# Exploring an antibody interface with a Pseudomonas LuxR-like protein

The target is a Pseudomonas protein with an autoinducer-binding domain of the kind found in LuxR-like transcription factors. The site is a mostly helical surface that combines small hydrophobic side chains with a few acidic ones.

Target sequence: MMLETAAARWASAGNLRPLLEGMPKLVHLLGFEFYLFTSPTSQLHSNLGPEELACLDAFASSNPIPGYVETHELPLLWTVDAFLTAPDLWAVLQASGLRHGWVQPSHLEGTHSSLTVLRPRCVISPQELYRKAGFVMWAAQQLHRASLIHHQGSEVSDTCGR

Starting antibody Fv: VH: QVQLVQSGAEVKKPGASVKVSCKASGYTFTSAIMNWVRQATGQGLEWMGWMLLKLGYTGYAQKFQGRVTMTRNTSISTAYMELSSLRSEDTAVYYCARQYVYYSGGYLREMDVWGQGTTVTVSS VL: QSVLTQPPSVSAAPGQKVTISCSGSSSVIGNNPVYWYQQLPGTAPKLLIYSNSNRPSGIPDRFSGSKSGTSATLGITGLQTGDEADYYCGTRDSSGNVRYVFGGGTKLTVL

Computed backbone of the complex, before any changes:
């Protein structure tokens, strides 16, 4: 796999915006179609379309993922077990093609973020998770660090003086 | 240009039903959540419910549960709100309002585009 | 009755500044982003501020929003007679099956 060369070029961008722009290609090389990055300021960055974003938002209050990310560092498989408390959300995710992958939490300097990789087909085997988890964790940390440098490690209001 | 155009004013008797339509244009209809909001004369805004337009899931405010039904026809980009067992207290202007999430680093924009409103008058 | 509290009215002269408050519980304002809507007489509401402090395209920068704890504030500077309207705050409510709630509204009079 030419992943190492693509990863080095991707990481050399250094700033959050170019890193996010390169994410679709990077996750495609990993065998995924979608990424979701939730920044330390709770902004969602992804290559999802408006329909998938509407689905996630429709059930945001029942979504168990944010609670897991806040308190855990290990990957969470995107399975029915992760969504036992939110069966309607799980059904909507399945219908929307957000079906297989995992969530990678990241914790740095007292803040948390997450990188999720997803695809509509092909279940994640334990072998695939072991093979790729380190890479996704590394990518999550690159995005997290770049987001802290961009905001100097604090939440930033979009309006000045308030 | 994104636009929501609603059906015309209605006069109804108590006990009847009303069905208000909301036709969308200028964007992909199924990319949004549609909200319905009403406003009685001289009163504030009252949220009634939402629909995930892609899949048809709904949620209704408790006050309207059992009396409101929200539907859509995706082939003509139109959402509907039907309110049954009308009472004089249901006299109001009824609005559709979309929710849309912009892609790039996006903040959610709740109710960024509103229909012009449909006046429903319930009188004996 | 709204779970979000706004003053029923405020007034100021042209060119002055006014603020409109919106307060509620932690389960609404504390945990959820706040939105502001302007309703000019005889018209549908218009989104003025989203996600606490952001302006849609076309909204002048004399409109500002902020949130602290369980209170949100809409600020309007350089008041114009055309700003005379009703102003509503709104936010999500994660209690029960109600997705969204509005404040009771504030009538701004420009004298």
């Amino acid at each position: 796999m030419m992943l190492e060369t693509a990863a080095a070029r991707w990481a050399s961008a250094g700033n959050l915006r170019p890193l996010l722009e390169g994410m679709p290609k990077l996750v495609h090389l990993l065998g995924f179609e979608f990424y979701l990055f939730t920044s330390p300021t709770s902004q969602l960055h992804s290559n999802l379309g408006p329909e998938e974003l509407a689905c996630l938002d429709a059930f945001a209050s029942s979504n168990p993922i944010p609670g897991y990310v806040e308190t855990h560092e290990l990957p969470l498989l995107w399975t029915v077990d992760a969504f036992l408390t939110a069966p309607d959300l799980w059904a909507v995710l399945q219908a929307s093609g957000l079906r297989h992958g995992w969530v990678q939490p990241s914790h740095l300097e007292g803040t948390h973020s997450s990188l999720t990789v997803l695809r509509p087909r092909c279940v994640i085997s334990p072998q695939e998770l072991y093979r790729k988890a380190g890479f996704v964790m590394w990518a999550a940390q690159q995005l997290h660090r770049a987001s802290l440098i961009h905001h100097q490690g604090s939440e930033v209001s979009d309006t000045c003086g308030r | 240009q994104v636009q929501l155009v609603q059906s015309g004013a209605e006069v109804k008797k108590p006990g009847a039903s009303v069905k208000v339509s909301c036709k969308a244009s200028g964007y992909t209809f199924t990319s949004a959540i549609m909200n319905w909001v009403r406003q009685a004369t001289g009163q504030g805004l009252e949220w009634m419910g939402w629909m995930l337009l892609k899949l048809g899931y709904t949620g209704y405010a408790q006050k309207f549960q059992g009396r409101v039904t929200m539907t859509r026809n995706t082939s003509i980009s139109t959402a509907y709100m039907e309110l049954s067992s009308l009472r004089s207290e249901d006299t109001a202007v009824y609005y559709c309002a979309r929710q849309y999430v912009y892609y790039s680093g996006g903040y959610l924009r709740e109710m960024d585009v509103w229909g012009q409103g449909t006046t429903v008058t319930v009188s004996s | 009755q709204s779970v979000l509290t706004q003053p029923p009215s405020v007034s100021a002269a042209p060119g002055q500044k006014v603020t409109i408050s919106c307060s509620g519980s932690s389960s609404v304002i504390g945990n959820n982003p706040v939105y502001w809507y302007q309703q000019l007489p005889g018209t549908a509401p218009k989104l003025l501020i989203y996600s606490n402090s952001n302006r849609p395209s076309g909204i002048p920068d004399r409109f500002s929003g902020s949130k602290s704890g369980t209170s949100a504030t809409l600020g309007i500077t350089g008041l114009q007679t055309g700003d005379e309207a009703d102003y509503y705050c709104g936010t999500r409510d994660s209690s029960g099956n109600v997705r969204y709630v509005f404040g009771g509204g504030t009538k701004l009079t420009v004298l």

HC and LC mark the antibody's heavy and light chains, each numbered sequentially rather than by an antibody scheme. At the start, HC I33, W50 and L52 gather around target A58. HC K54 forms a salt bridge with target E51, while LC R92 and R99 pair with target D57.

All structures and changes in binding here are computed, not measured. Each variant is built on the best design so far and compared with it.

## 1. Y to F at HC position 103

HC Y103, in CDR-H3, only grazes target L44. With its hydroxyl removed, the variant ranks lower. The phenylalanine rests against target S46 and N47, and HC I33 picks up target D57, so the contacts offer no clear reason for the drop.

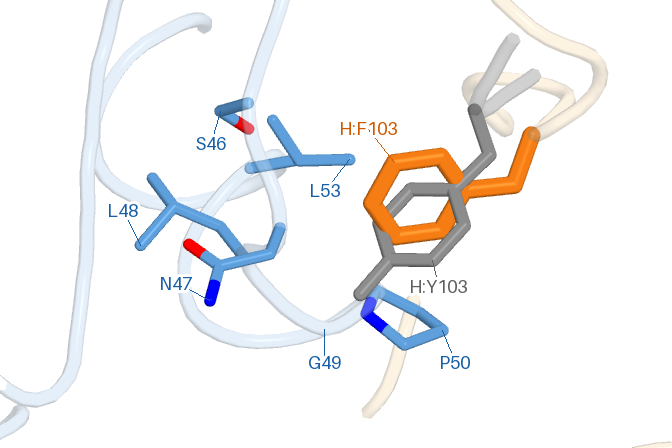
Y to F at HC position 103, with the old side chain in gray, the new one in orange and target residues, including S46 and N47, in blue. These views use one predicted model apiece and draw its polar contacts as dashes; the description keeps to bonds found in a majority of the models.

## 2. Y to F at HC position 57

HC Y57, in CDR-H2, lies against target F59 and V92. Phenylalanine here ranks lower. The ring keeps both neighbors and adds target D88, but the antibody shifts. The hydroxyl may help seat the ring where a hydrophobic patch meets a polar edge.

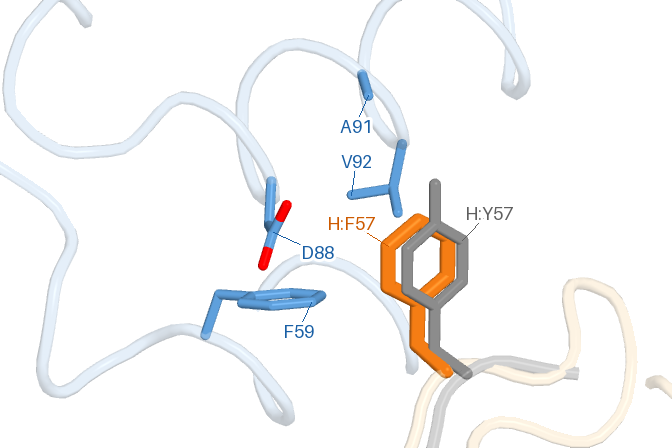
Y to F at HC position 57, beside target F59, D88, A91 and V92.

## 3. G to A at HC position 105

This mutation adds a methyl group to a CDR-H3 glycine that brushes target Q43. The variant ranks far lower, and the antibody can no longer be placed reliably on the target. Glycine allows backbone angles and tight spaces that alanine does not, and the loop may need one or both.

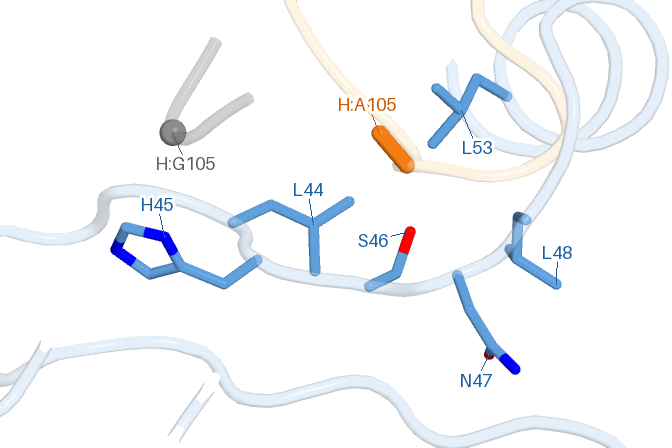
G to A at HC position 105, overlaid on the earlier design's pose near target L44, H45 and S46.

## 4. Y to M at HC position 57

A flexible methionine replaces the ring that covers target F59 and V92. The result ranks lower. The antibody binds in a different arrangement, with HC M57 against target L53, which suggests that hydrophobicity alone cannot hold this position on its original patch.

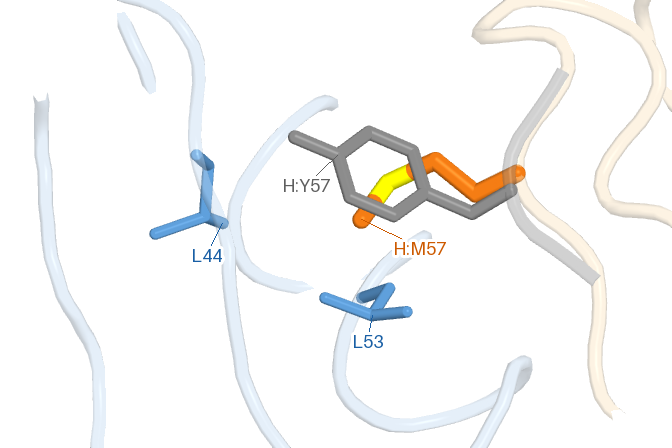
Y to M at HC position 57, with the old binder overlaid on the new pose near target L44 and L53.

## 5. Q to K at HC position 99

HC Q99, in CDR-H3, hydrogen-bonds to target D57. Changing it to lysine ranks lower, even though a salt bridge to D57 forms and HC I33 and V101 gain packing. With LC R92 and R99 already paired to that aspartate, another positive charge may be poorly compensated.

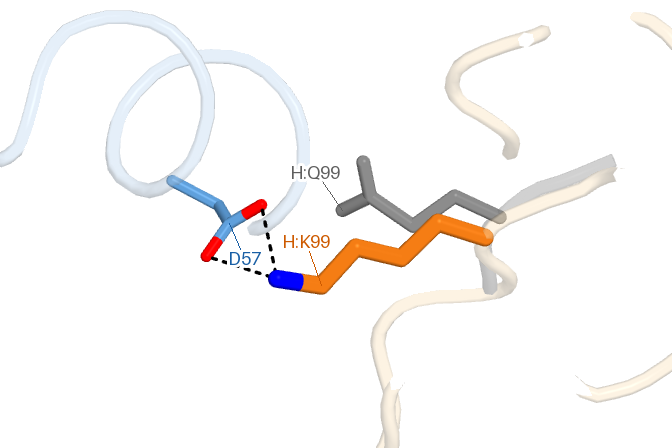
Q to K at HC position 99, beside target D57.

## 6. E to R at HC position 110

HC E110, in CDR-H3, has no stable contact with the target. Reversing its charge ranks higher, and this variant becomes the best design so far.

The arginine makes no lasting contact either. Instead, HC Y107 gains a backbone-to-backbone hydrogen bond with target L44 and packing against H45, both on a target strand, while HC I33 reaches target D57. The mutation may act by reshaping the loop, or by making it more attractive to an acidic site.

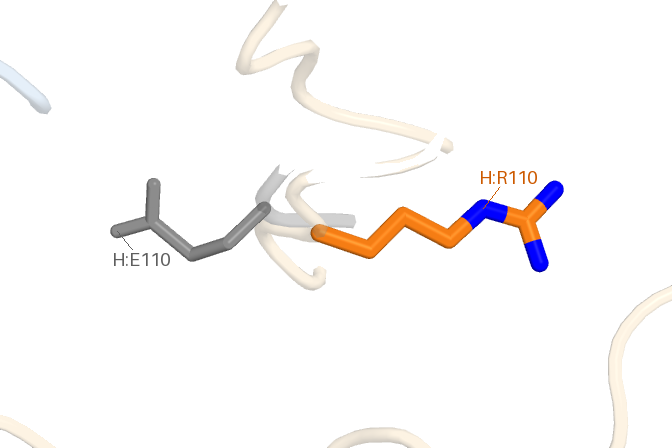
E to R at HC position 110, with no target residue close enough to show.

## 7. Y to A at HC position 57

In the design carrying HC R110, HC Y57 touches target F59, D88 and V92. Cut back to alanine, it yields a variant that ranks far lower. The methyl group scarcely reaches F59 and V92, HC L52 loses target A58, and HC Y100 loses target P50. The ring appears to support packing well beyond its own patch.

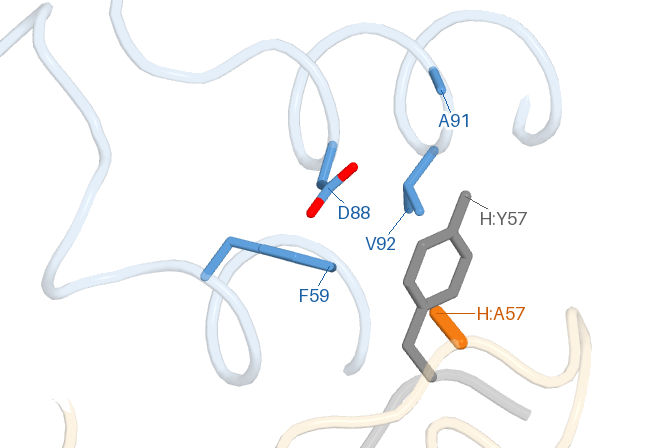
Y to A at HC position 57, near target F59, D88, A91 and V92.

## 8. R to Y at LC position 99

LC R99, in CDR-L3, now hydrogen-bonds to the backbone of target A58. The tyrosine variant ranks far lower. The new ring finds no consistent partner, the antibody shifts, and HC Y107 loses its contacts with target H45 and S46. A bulky, rigid ring may fit poorly here and disturb CDR-H3.

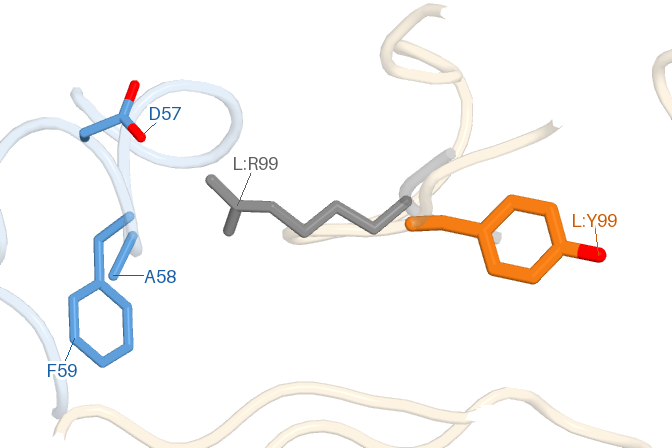
R to Y at LC position 99, near target D57, A58 and F59.

## 9. Y to L at HC position 107

HC Y107 lies across target L44, H45, S46 and L53, and hydrogen-bonds to the backbones of L44 and S46. With leucine in its place, the design ranks lower. The L44 backbone bond and the packing against L44 and L53 survive, but the H45 and S46 contacts disappear, and HC L52 loses target A58. Leucine probably lacks the reach and polar tip that this strand rewards.

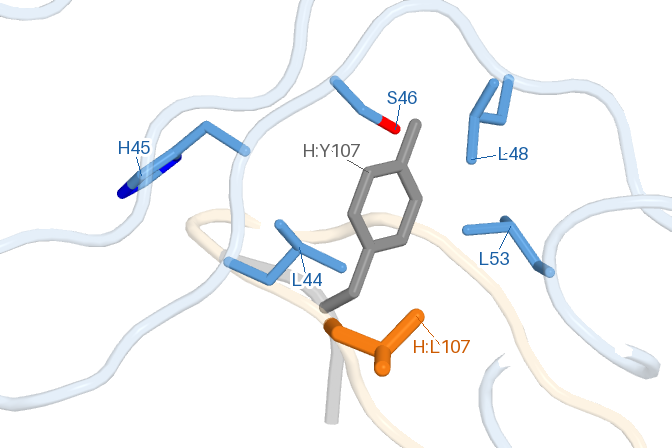
Y to L at HC position 107, beside target L44, H45, S46 and L53.

## 10. I to Y at HC position 33

Tyrosine replaces a CDR-H1 isoleucine that sits against target D57 and A58. This variant ranks far lower, and no dependable binding arrangement emerges. The likely cause is crowding, since a surface that fits closely over an alanine leaves little room for a larger ring.

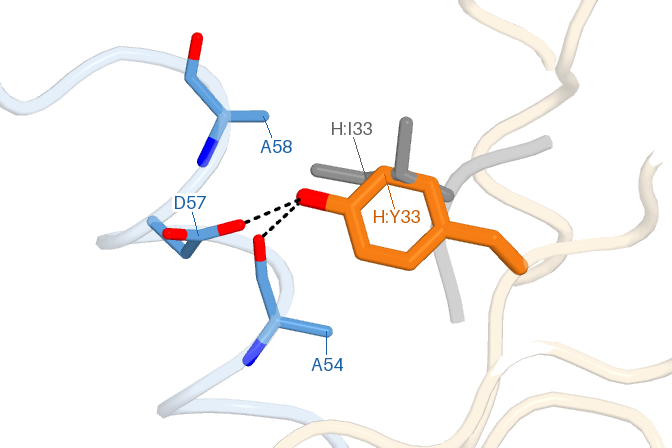
I to Y at HC position 33, near target A54, D57 and A58.

## 11. L to V at HC position 55

HC L55, in CDR-H2, touches target V92. The shorter valine ranks about the same and is not kept.

The antibody shifts, bringing the valine against target V92, A95 and S96. HC Y57 and Y103 gain hydrogen bonds and HC V101 gains packing, while HC T30 loses its bond to target E51 and HC I33 loses target D57 and A58. These gains and losses seem to cancel.

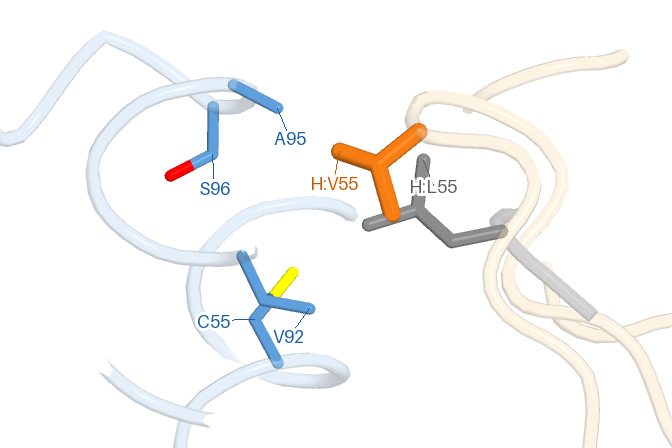
L to V at HC position 55, near target C55, V92, A95 and S96.

## 12. Y to F at HC position 103, alongside HC R110

The mutation from variant 1 returns, now in a design where HC Y103 hydrogen-bonds to target H45. Here it ranks far lower. Phenylalanine leans on target S46 without that bond, and HC Y107 loses its hold on H45 and S46. The two tyrosines may work together, which would make the hydroxyl more valuable once the loop engages the strand.

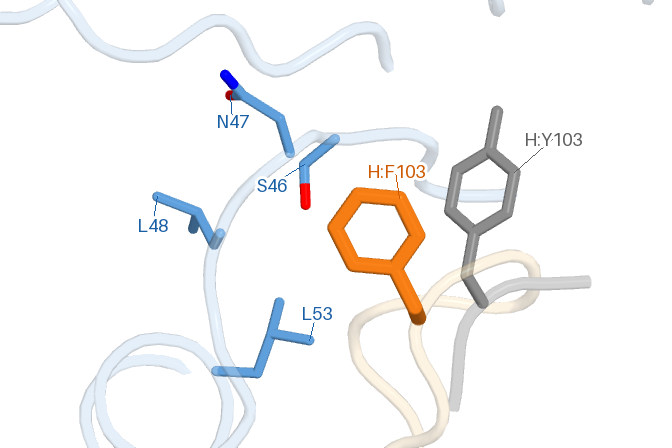
Y to F at HC position 103, with the old binder overlaid on the new pose near target S46, N47, L48 and L53.

## 13. R to T at LC position 99

A small, polar threonine replaces the arginine that bonds to the backbone of target A58. The ranking is essentially unchanged, and arginine stays. Threonine makes no stable target contact, so that bond looks dispensable. The drop in variant 8 therefore probably comes from adding tyrosine more than from losing arginine.

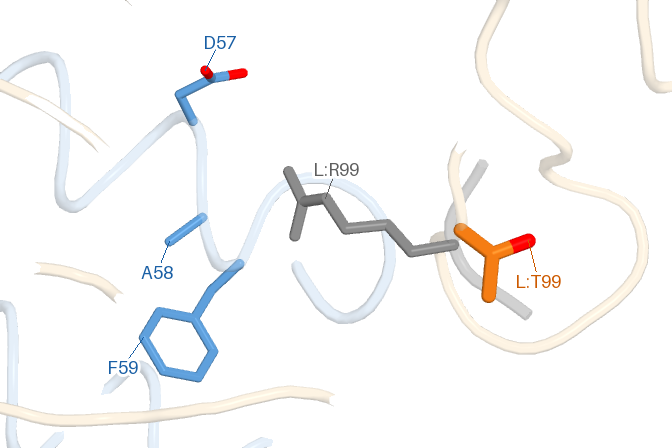
R to T at LC position 99, near target D57, A58 and F59.

## 14. Y to W at LC position 100

LC Y100, in CDR-L3, has no lasting contact with the target. The larger tryptophan ranks higher and joins HC R110 in the best design so far. It also lacks a stable target contact, but HC Y107 gains a further hydrogen bond to target S46. One possibility is that tryptophan braces CDR-H3 from within the antibody.

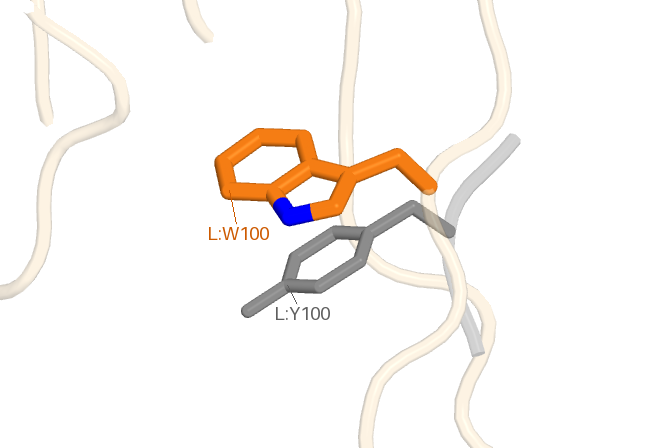
Y to W at LC position 100, with no target residue close enough to show.

## 15. Y to I at HC position 107

Isoleucine replaces the tyrosine that spans target L44, H45, S46 and L53 and bonds to L44 and S46. The variant ranks lower. Like leucine, isoleucine keeps only the L44 and L53 contacts. HC Y103 gains packing against target H45, but HC I33 loses target D57 and HC L52 loses target A58. An aliphatic side chain again seems to do only part of tyrosine's job.

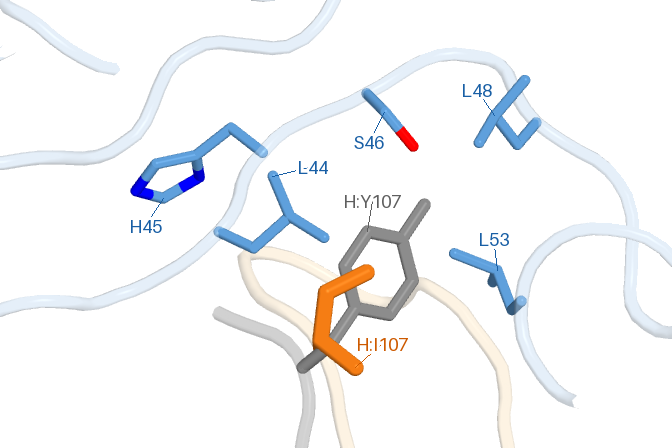
Y to I at HC position 107, beside target L44, H45, S46 and L53.

## 16. L to I at HC position 108

HC L108, in CDR-H3, makes no consistent target contact. Its isomer isoleucine ranks about level and is not carried forward. It does not engage the target either, so the branching of this side chain probably matters little.

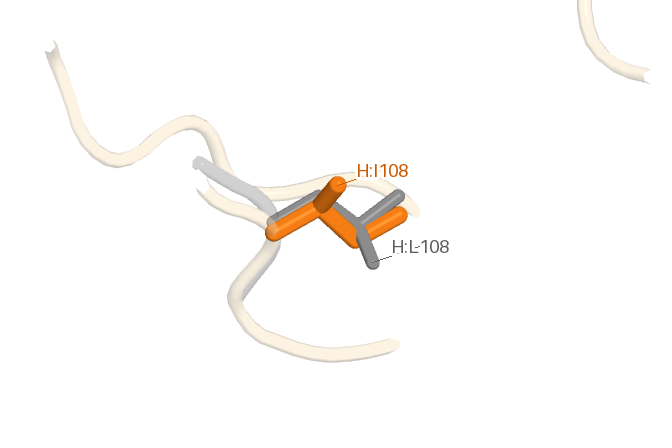
L to I at HC position 108, with no target residue close enough to show.

## What this target wants from a binder

The best design overall is variant 14, which carries E to R at HC position 110 and Y to W at LC position 100. It ranks far higher than the start, and its interface is predicted with confidence.

Final sequence: VH: QVQLVQSGAEVKKPGASVKVSCKASGYTFTSAIMNWVRQATGQGLEWMGWMLLKLGYTGYAQKFQGRVTMTRNTSISTAYMELSSLRSEDTAVYYCARQYVYYSGGYLRRMDVWGQGTTVTVSS VL: QSVLTQPPSVSAAPGQKVTISCSGSSSVIGNNPVYWYQQLPGTAPKLLIYSNSNRPSGIPDRFSGSKSGTSATLGITGLQTGDEADYYCGTRDSSGNVRWVFGGGTKLTVL

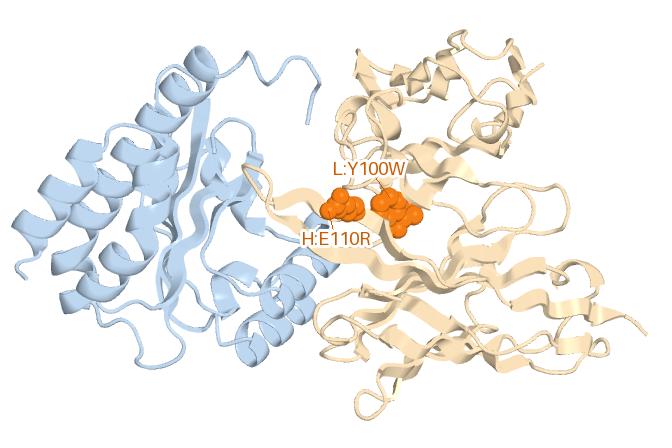
The final complex, with the target in pale blue, the antibody in pale orange and the changed side chains, HC R110 and LC W100, as orange spheres.

The predictions favor a close hydrophobic fit over the target's helices. HC I33, W50 and L52 surround target A58, and a tyrosine at HC position 57 covers target F59, D88 and V92. The acidic residues take a mix of charged and neutral partners: HC K54 and T30 for target E51, and HC R109, LC R92 and HC Q99 for target D57.

Along the target strand from L44 to S46, the predictions favor tyrosines at HC positions 103 and 107, with glycine at 105 between them. Arginine at HC position 110 and tryptophan at LC position 100 appear to support this part of the interface indirectly.

Valine at HC position 55, isoleucine at HC position 108 and threonine at LC position 99 are tolerated. For predicted binding, the changes to avoid are removing the hydroxyl or ring from the contact tyrosines at HC positions 57, 103 and 107, enlarging HC G105, swapping HC Q99 for lysine, and putting a bulky tyrosine at HC position 33 or LC position 99.